The surface this nanobody covers on the TF-B3 domain-containing protein of Capsella rubella is mostly loop: the N-terminal segment, a short turn and the C-terminal tail, with hydrophobic strand residues alongside. All structures and binding outcomes here are computed, and none has been checked by experiment.

Target sequence: MDAGFDIDGDMIISKTLTRTDVDKHGRMHLPKSQVLSVLTKMKDVTEESLLNGIELEVLDTINNHSYSVILKSRNISKEFVLGTGWSTLKYSLELKEGDNLKLYWDYLNYKFIILNFEYSLIPF

Starting nanobody: QLQLVESGGGLVQAGGSLRLSCTASGSTAVMGWFRQGPGKEREFVAVIYVEVGLKYYVDSVKGRFTISRDNAKNTLYLQMNSLKSEDTAVYYCAAGQSGPRRTRYWGKGTRVTVSS

Predicted starting complex, target first:
Amino acid sequence: MDAGFDIDGDMIISKTLTRTDVDKHGRMHLPKSQVLSVLTKMKDVTEESLLNGIELEVLDTINNHSYSVILKSRNISKEFVLGTGWSTLKYSLELKEGDNLKLYWDYLNYKFIILNFEYSLIPF
Amino acid sequence: QLQLVESGGGLVQAGGSLRLSCTASGSTAVMGWFRQGPGKEREFVAVIYVEVGLKYYVDSVKGRFTISRDNAKNTLYLQMNSLKSEDTAVYYCAAGQSGPRRTRYWGKGTRVTVSS
Repeated sequence: MDAGFDIDGDMIISKTLTRTDVDKHGRMHLPKSQVLSVLTKMKDVTEESLLNGIELEVLDTINNHSYSVILKSRNISKEFVLGTGWSTLKYSLELKEGDNLKLYWDYLNYKFIILNFEYSLIPF
Repeated sequence: QLQLVESGGGLVQAGGSLRLSCTASGSTAVMGWFRQGPGKEREFVAVIYVEVGLKYYVDSVKGRFTISRDNAKNTLYLQMNSLKSEDTAVYYCAAGQSGPRRTRYWGKGTRVTVSS
């Protein structure tokens, strides 16, 4: 029996997608406090690397498909976004305004894992 | 069409334990448990992502419930310990398969009643 492992809730970024997250602009704004929590478990993160953008893997385990996205800080206001790669991800998952997207930071394997059971299986 | 069959529900006193089972008729990429208490909306309880083995729980059951899966038997389990009256609900097995549309499959549910 495969027991798996429990998720560290402090490593989850949860976002209810807004219209601007799913429009044609190709970026998605992230909740600041959740990003800051995740960053505590990322190696070699600096203010400069965040301004330039950090390339990260995002794994869709349901479809066994990996995406590359850029996590970056936008300016001195410390807004965090997924930029490059977000459009490919959102179209592949058919994400819409109001969907809740959950990304778990697997700090042992250095990738995000999509926790999309709630929005893809059971719309509310 | 994927079929999900739950079993293991029943009447139990508060503080007791039950183990729910759900057998799937085919392969699944994600399986989970939801519940619907009297007069309430259906709510998420626990999920397991099959390939990576990740588990996620609603806060109210953390430490008391354990989700697990026997891959060889295509069977999902929910071990429920330290049961409380607020755990009284119909428990539904749910599953998703990979594919162009993430089709949802539901079992018929199994009733759990926790008496005080």

Numbering runs sequentially along each chain, without an antibody scheme, and residues belong to the binder unless marked as the target's.

The first candidate, Val30Ile/Gly99Thr, changes a CDR1 valine resting on target Ile62 and Phe117 and a CDR3 glycine whose backbone hydrogen-bonds to target Asn63. Predicted affinity is about the same. The pose shifts, Ile30 meets target Ile62 and Leu121, and Thr99 has no steady partner, suggesting an even exchange of contacts. The starting sequence remains the working design.

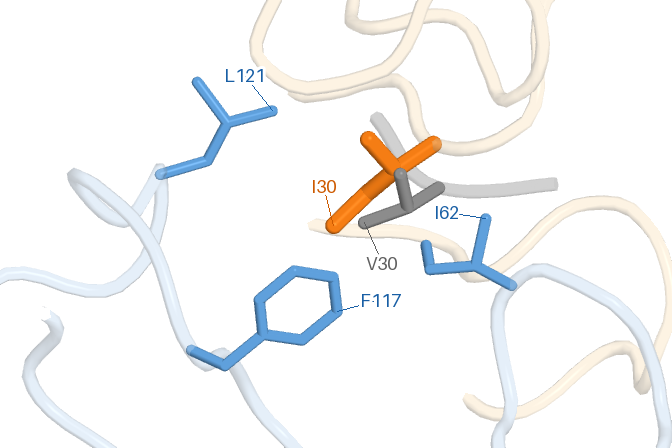
Val30Ile beside target Ile62, Phe117 and Leu121, with the old side chain gray, the new one orange and target residues blue. Dashes in these pictures mark polar contacts in a single prediction; the description keeps to bonds found in a majority of the models.

Met31Leu replaces a residue at the end of CDR1 that only grazes target Phe117. The model finds it about as likely to bind, and the swap is set aside. Leucine grazes the same ring, probably too lightly to matter, and new contacts from Tyr49 and Arg102 bring no evident benefit.

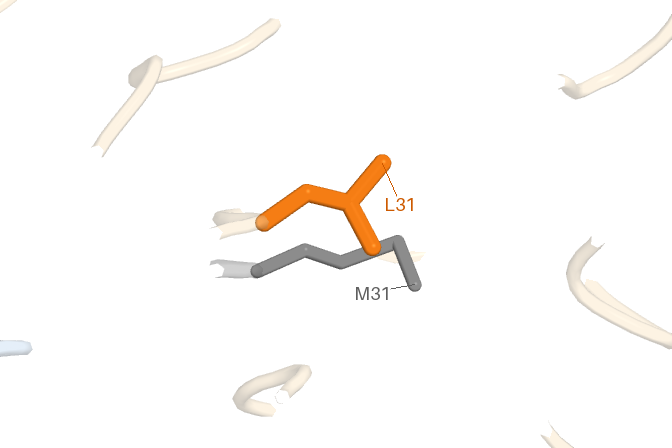
Met31Leu, with no target residue near enough to be drawn.

In CDR3, Gln97Asp/Arg101Pro alters residues that brush target Ile62 and Glu94, respectively. This candidate is predicted to bind far worse. It has no reliable pose, so contacts cannot explain the loss, though proline may distort the loop or the more negative charge may suit this acidic surface poorly.

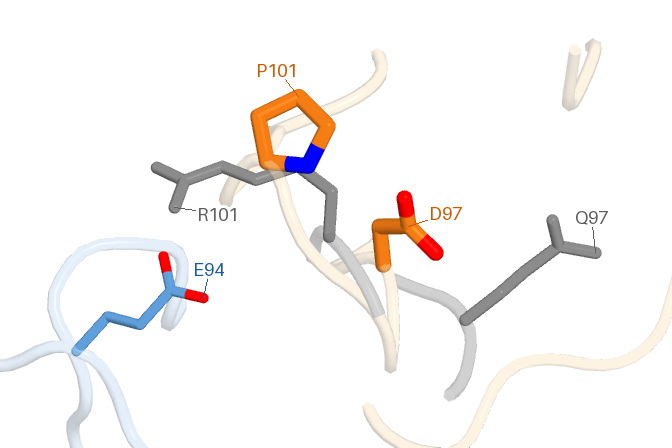
Gln97Asp and Arg101Pro, shown with target Glu94.

Val30Ile/Ser98Leu changes the valine on target Ile62 and Phe117 along with a CDR3 serine skimming target Ile62 and Asn63. Predicted affinity falls steeply, and the binder cannot be placed with confidence. Since Ile30 is tolerated in the first candidate, suspicion falls on the bulkier Leu98, although it is not tested alone.

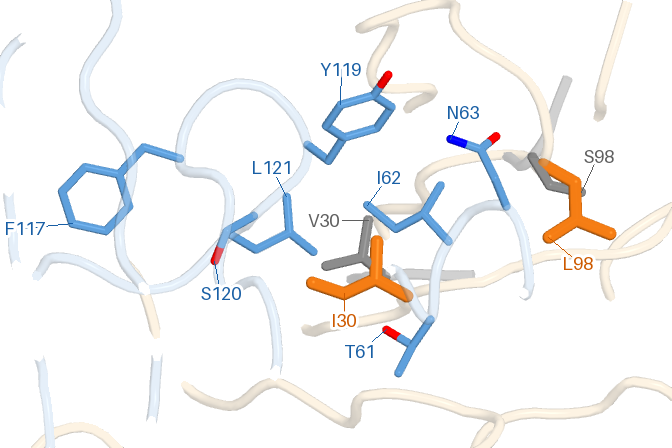
Val30Ile and Ser98Leu among target residues including Ile62, Asn63, Phe117 and Leu121.

Val30Asp/Arg102Leu puts an acid in place of that same valine and removes a CDR3 arginine lying against target Leu93. The result is expected to be a weaker binder. No dependable pose emerges; burying a charge among hydrophobic side chains could be costly, as could losing the arginine.

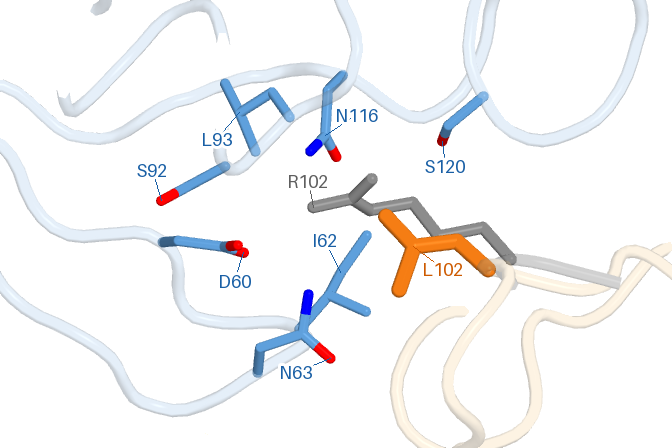
Arg102Leu, overlaid on the working design's pose, near target Asp60, Ile62 and Leu93.

Framework Val47 sits on target Phe117, and Gly99 bonds to target Asn63. Enlarging both, as Val47Ile/Gly99Tyr, is predicted to destabilize the complex. The binder's placement becomes uncertain, so crowding at either site is only a guess.

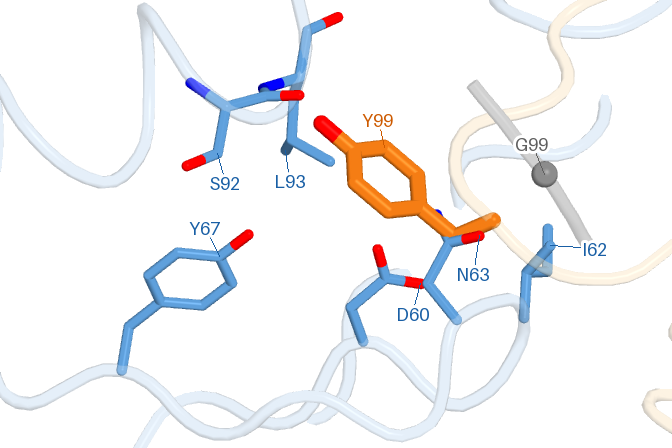
Gly99Tyr, overlaid on the working design's pose, near target Asn63, Tyr67 and Leu93.

Val30Ile/Arg102Thr revisits the valine on target Ile62 and Phe117 and the arginine on target Leu93. Predicted affinity hardly moves, leaving the starting sequence in place. Ile30 contacts target Ile62 and Leu121, while Thr102 just reaches target Ile62. At this stage the arginine appears dispensable, at least alongside Ile30.

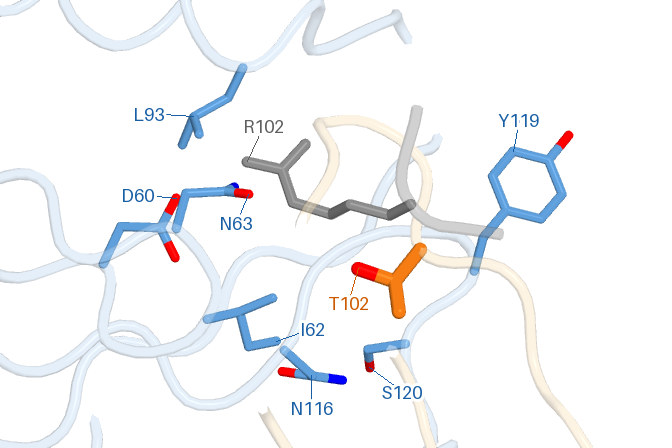
Arg102Thr with nearby target residues including Asp60, Ile62 and Leu93.

Lys55Arg/Gly96Ile changes a CDR2 lysine that lies along target Ala3, Gly4 and Phe5, and a CDR3 glycine in faint contact with target Leu121. The pair is predicted to bind better and becomes the working design. In a shifted pose, Arg55 keeps the backbone hydrogen bonds to target Phe5 and Ile7 and adds a salt bridge to target Asp6. Ile96 nestles against target Ile62, Ser120 and Leu121, while Val30 and Phe34 leave target Phe117. Either the charge pairing or the added hydrophobic burial could account for the gain.

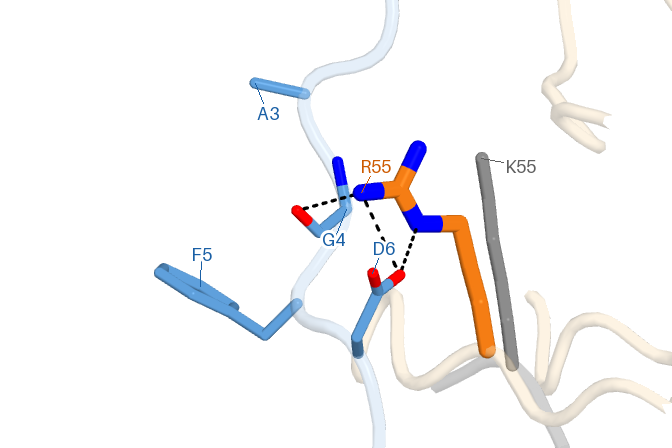
Lys55Arg alongside target Ala3, Gly4, Phe5 and Asp6.

Tyr49Met/Gly99Leu replaces a CDR2 tyrosine on target Leu115 and the glycine, now bonded backbone to backbone with target Ile62. By the model, this candidate is far less likely to bind. It yields no trustworthy pose. Losing a flat ring and restricting a flexible loop position are both plausible causes.

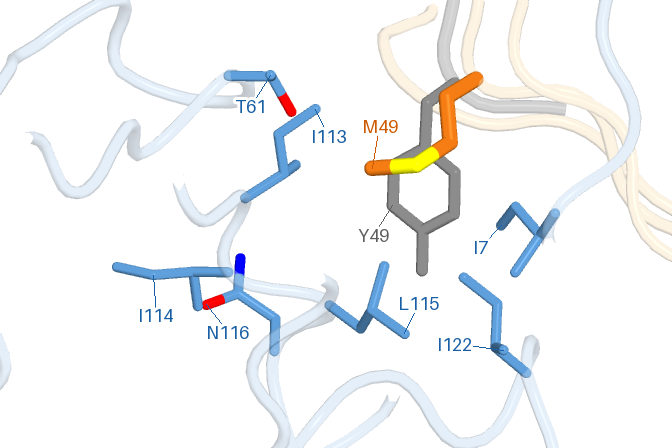
Tyr49Met amid target residues including Ile7, Leu115 and Ile122.

Glu51Leu acts on a CDR2 glutamate with no lasting target contact. Predicted affinity rises, and the swap joins the working design. Leu51 settles against target Thr61 and Asn64, although Ile96 loses touch with target Ser120. Leucine probably helps by covering more of the target's turn, and shedding a negative charge near an acidic surface may contribute.

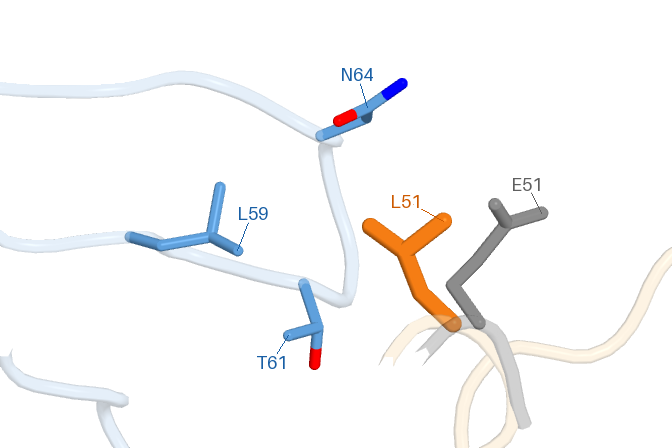
Glu51Leu next to target Leu59, Thr61 and Asn64.

Just past CDR2, Tyr56 leans on target Ile7 and Phe124, while Arg102 now forms a salt bridge with target Asp60 and touches target Ile62 and Phe117. Tyr56Thr/Arg102Lys is predicted to bind worse. Thr56 reaches only target Ile7, and Lys102 keeps the packing without the salt bridge. Either loss could matter, and keeping a charge evidently does not guarantee keeping its pairing.

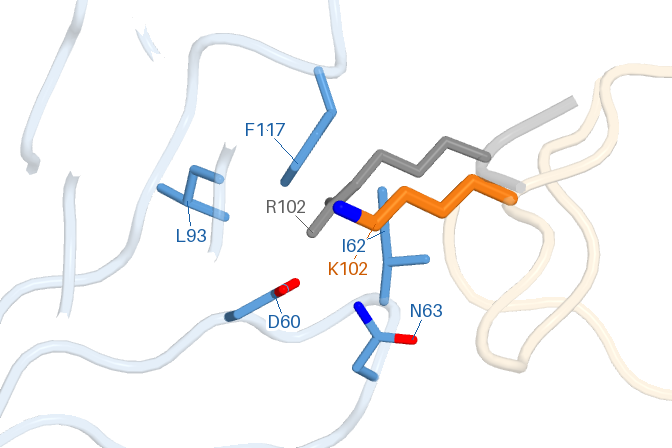
Arg102Lys with target residues including Asp60, Ile62 and Phe117.

Tyr49Leu/Val52Trp makes two swaps in CDR2. The tyrosine contacts target Ile7, Leu115 and Ile122 and hydrogen-bonds to that leucine's backbone; the valine touches target Thr61 and Ile113. Together the swaps are predicted to destabilize the complex severely, and no pose is convincing. Leucine cannot supply the tyrosine's hydrogen bond and tryptophan may be too large, but their effects cannot be separated.

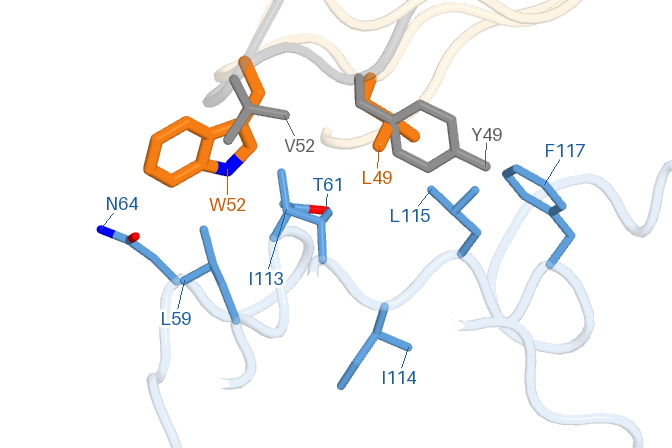
Tyr49Leu and Val52Trp near target residues including Thr61, Ile113 and Leu115.

Val30Phe/Arg104Gln changes the CDR1 valine, now on target Ile62 and Leu121, and a CDR3 arginine that also touches target Leu121. This candidate is expected to be a stronger binder, and both swaps are carried forward. Phe30 lies against target Leu121 and Ile122. Gln104 keeps the arginine's contact and adds hydrogen bonds to target Ser120 and the backbone of target Leu121. Val47 and Tyr49 also pick up target Pro123 and Phe124, respectively, so the pair seems to hold the tail more completely.

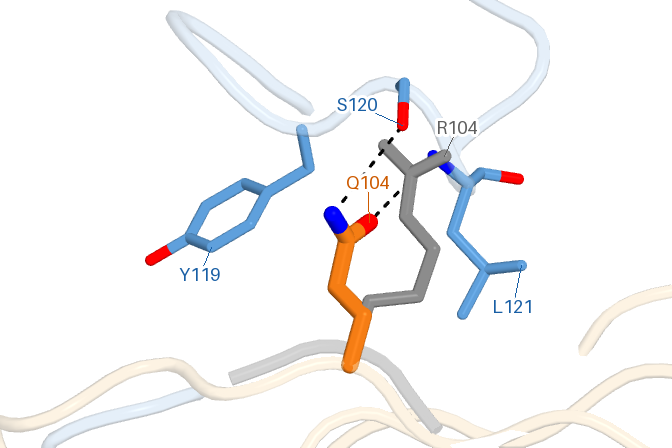
Arg104Gln beside target Tyr119, Ser120 and Leu121.

Phe30Leu/Tyr56Arg exchanges two aromatic residues, the first on target Leu121 and Ile122, the second on target Ile7, Pro123 and Phe124. Predicted affinity drops sharply. Leu30 touches target Phe117, Glu118 and Leu121, and Arg56 gains a salt bridge to target Glu118 but leaves the tail's tip. Target Pro123 moves from binder Phe44 and Val47 to binder Arg42 and Trp106. The new charge pair apparently cannot offset this rearranged packing.

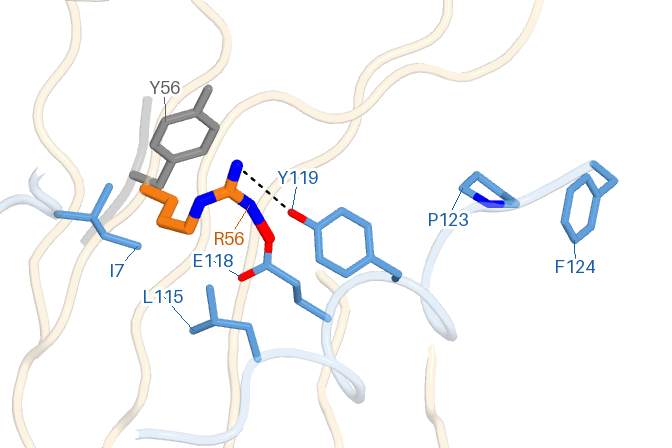
Tyr56Arg with target residues including Ile7, Glu118, Pro123 and Phe124.

Gly53Val/Tyr56Phe adds a branched side chain where the CDR2 backbone pairs with target Phe5, and removes the hydroxyl from the tyrosine on target Ile7, Pro123 and Phe124. The model rates it less likely to bind. Val53 loses the backbone bond and merely brushes target Gly4, while Phe56 lets go of target Pro123. Valine may disfavor a backbone shape open to glycine, though either swap could be responsible.

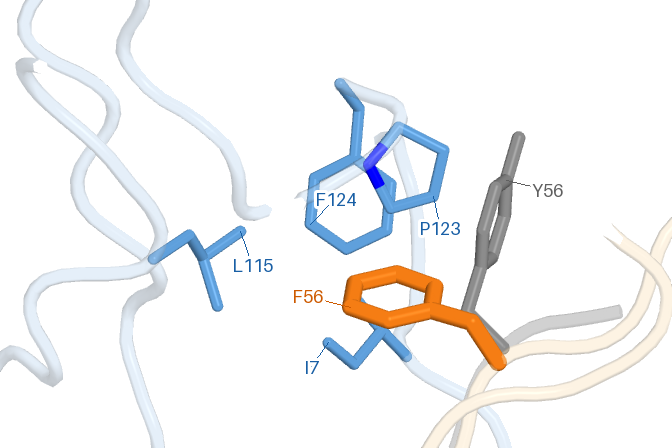
Tyr56Phe near target Ile7, Leu115, Pro123 and Phe124.

Arg55Phe/Gln104Leu makes two polar positions hydrophobic. The arginine bonds to the backbone of target Ala3 and Gly4 and pairs with target Asp6; the glutamine bonds to target Ser120 and Leu121. A much weaker binder is expected. Both new side chains still touch the target, and the backbone pairing of Phe55 with target Phe5 and Ile7 survives. The salt bridge and the other hydrogen bonds disappear, however, suggesting that packing cannot stand in for them.

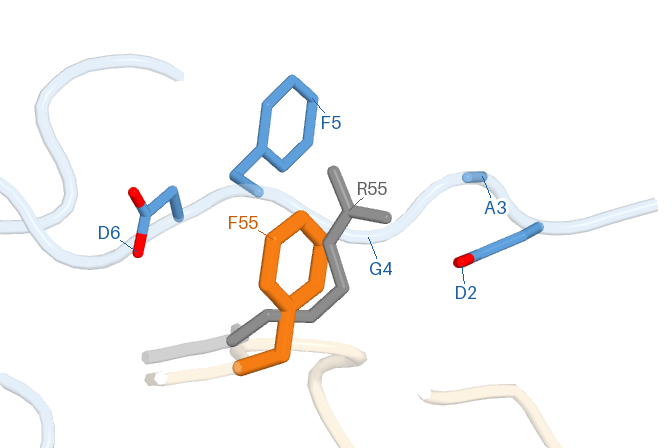
Arg55Phe along the target stretch from Asp2 to Asp6.

Leu54Met/Ala95Trp alters a CDR2 leucine seated among target Ile7, Tyr104 and Ile113, and an alanine at the base of CDR3 that scarcely reaches target Leu121. It is predicted to bind much worse. Met54 keeps the leucine's partners and adds target Phe5, whereas Trp95 makes no consistent contact, and Phe30 and Phe34 leave target Leu121. Tryptophan's bulk may displace the tail indirectly, but methionine cannot be cleared.

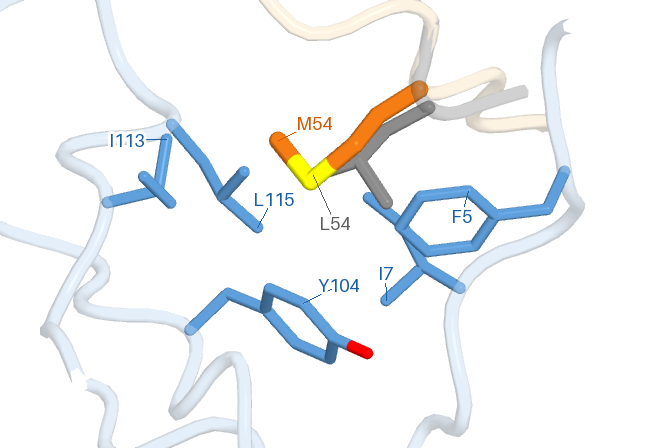
Leu54Met among target Phe5, Ile7, Tyr104, Ile113 and Leu115.

Gly99Leu, on its own, replaces the glycine that shares a backbone hydrogen bond with target Ile62. Predicted affinity falls a long way. The bond is gone, Leu99 only skims target Asn63, and Phe30, Val47 and Tyr49 lose contacts along the tail. A large side chain probably keeps CDR3 from lying close to the turn. That fits the earlier pairs containing leucine or tyrosine here, and the tolerance of the smaller threonine in the starting background.

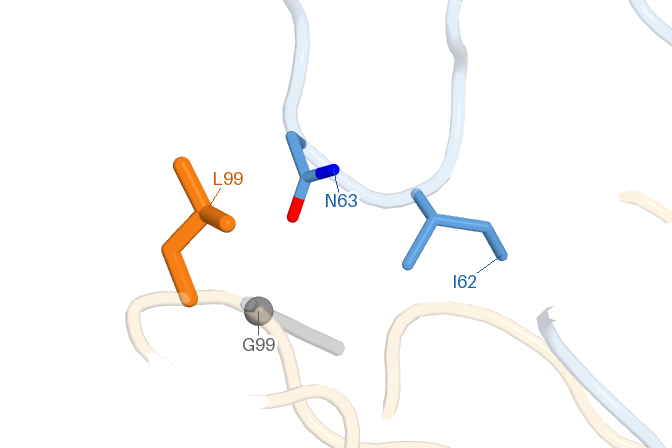
Gly99Leu beside target Ile62 and Asn63.

The best design in the series carries Val30Phe/Glu51Leu/Lys55Arg/Gly96Ile/Arg104Gln. It is predicted to bind far better than the starting nanobody, and its interface is modelled with confidence.

Final sequence: QLQLVESGGGLVQAGGSLRLSCTASGSTAFMGWFRQGPGKEREFVAVIYVLVGLRYYVDSVKGRFTISRDNAKNTLYLQMNSLKSEDTAVYYCAAIQSGPRRTQYWGKGTRVTVSS

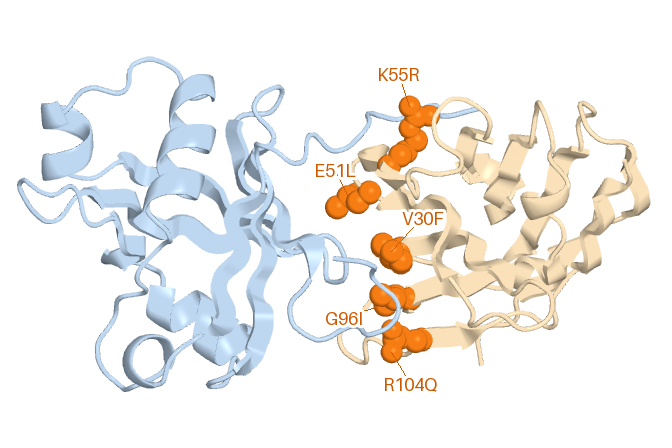
The whole final complex, with the target pale blue, the binder pale orange and side chains that differ from the start as orange spheres.

The predictions favor a binder that holds both ends of the target chain along with the short turn. At the N-terminal segment, they favor backbone pairing through Gly53 and Arg55, with the arginine also reaching target Asp6. Next to it, hydrophobic Leu54 covers target Ile7, Tyr104 and Ile113, and Tyr49 offers target Leu115 both a ring and a hydrogen bond.

At the turn, the preference is for aliphatic side chains at binder positions 51 and 96, glycine at 99, and an arginine at 102 that can pair with target Asp60. Along the tail, it is for aromatic Phe30 and Tyr56, backed by hydrophobic framework residues Phe34, Phe44 and Val47, with Gln104 supplying hydrogen bonds. Of these preferences, only Leu51 and Gly99 rest on single swaps; the others are inferred from pairs and modelled contacts.

The predictions argue most directly against bulk at binder position 99. With less certainty, they discourage enlarging positions 52, 53, 95 and 98, removing the rings at 30, 49 and 56, and placing aspartate at 30 or 97 or proline at 101. They also disfavor trading the polar bonds of Arg55 and Gln104 for hydrophobic contact alone.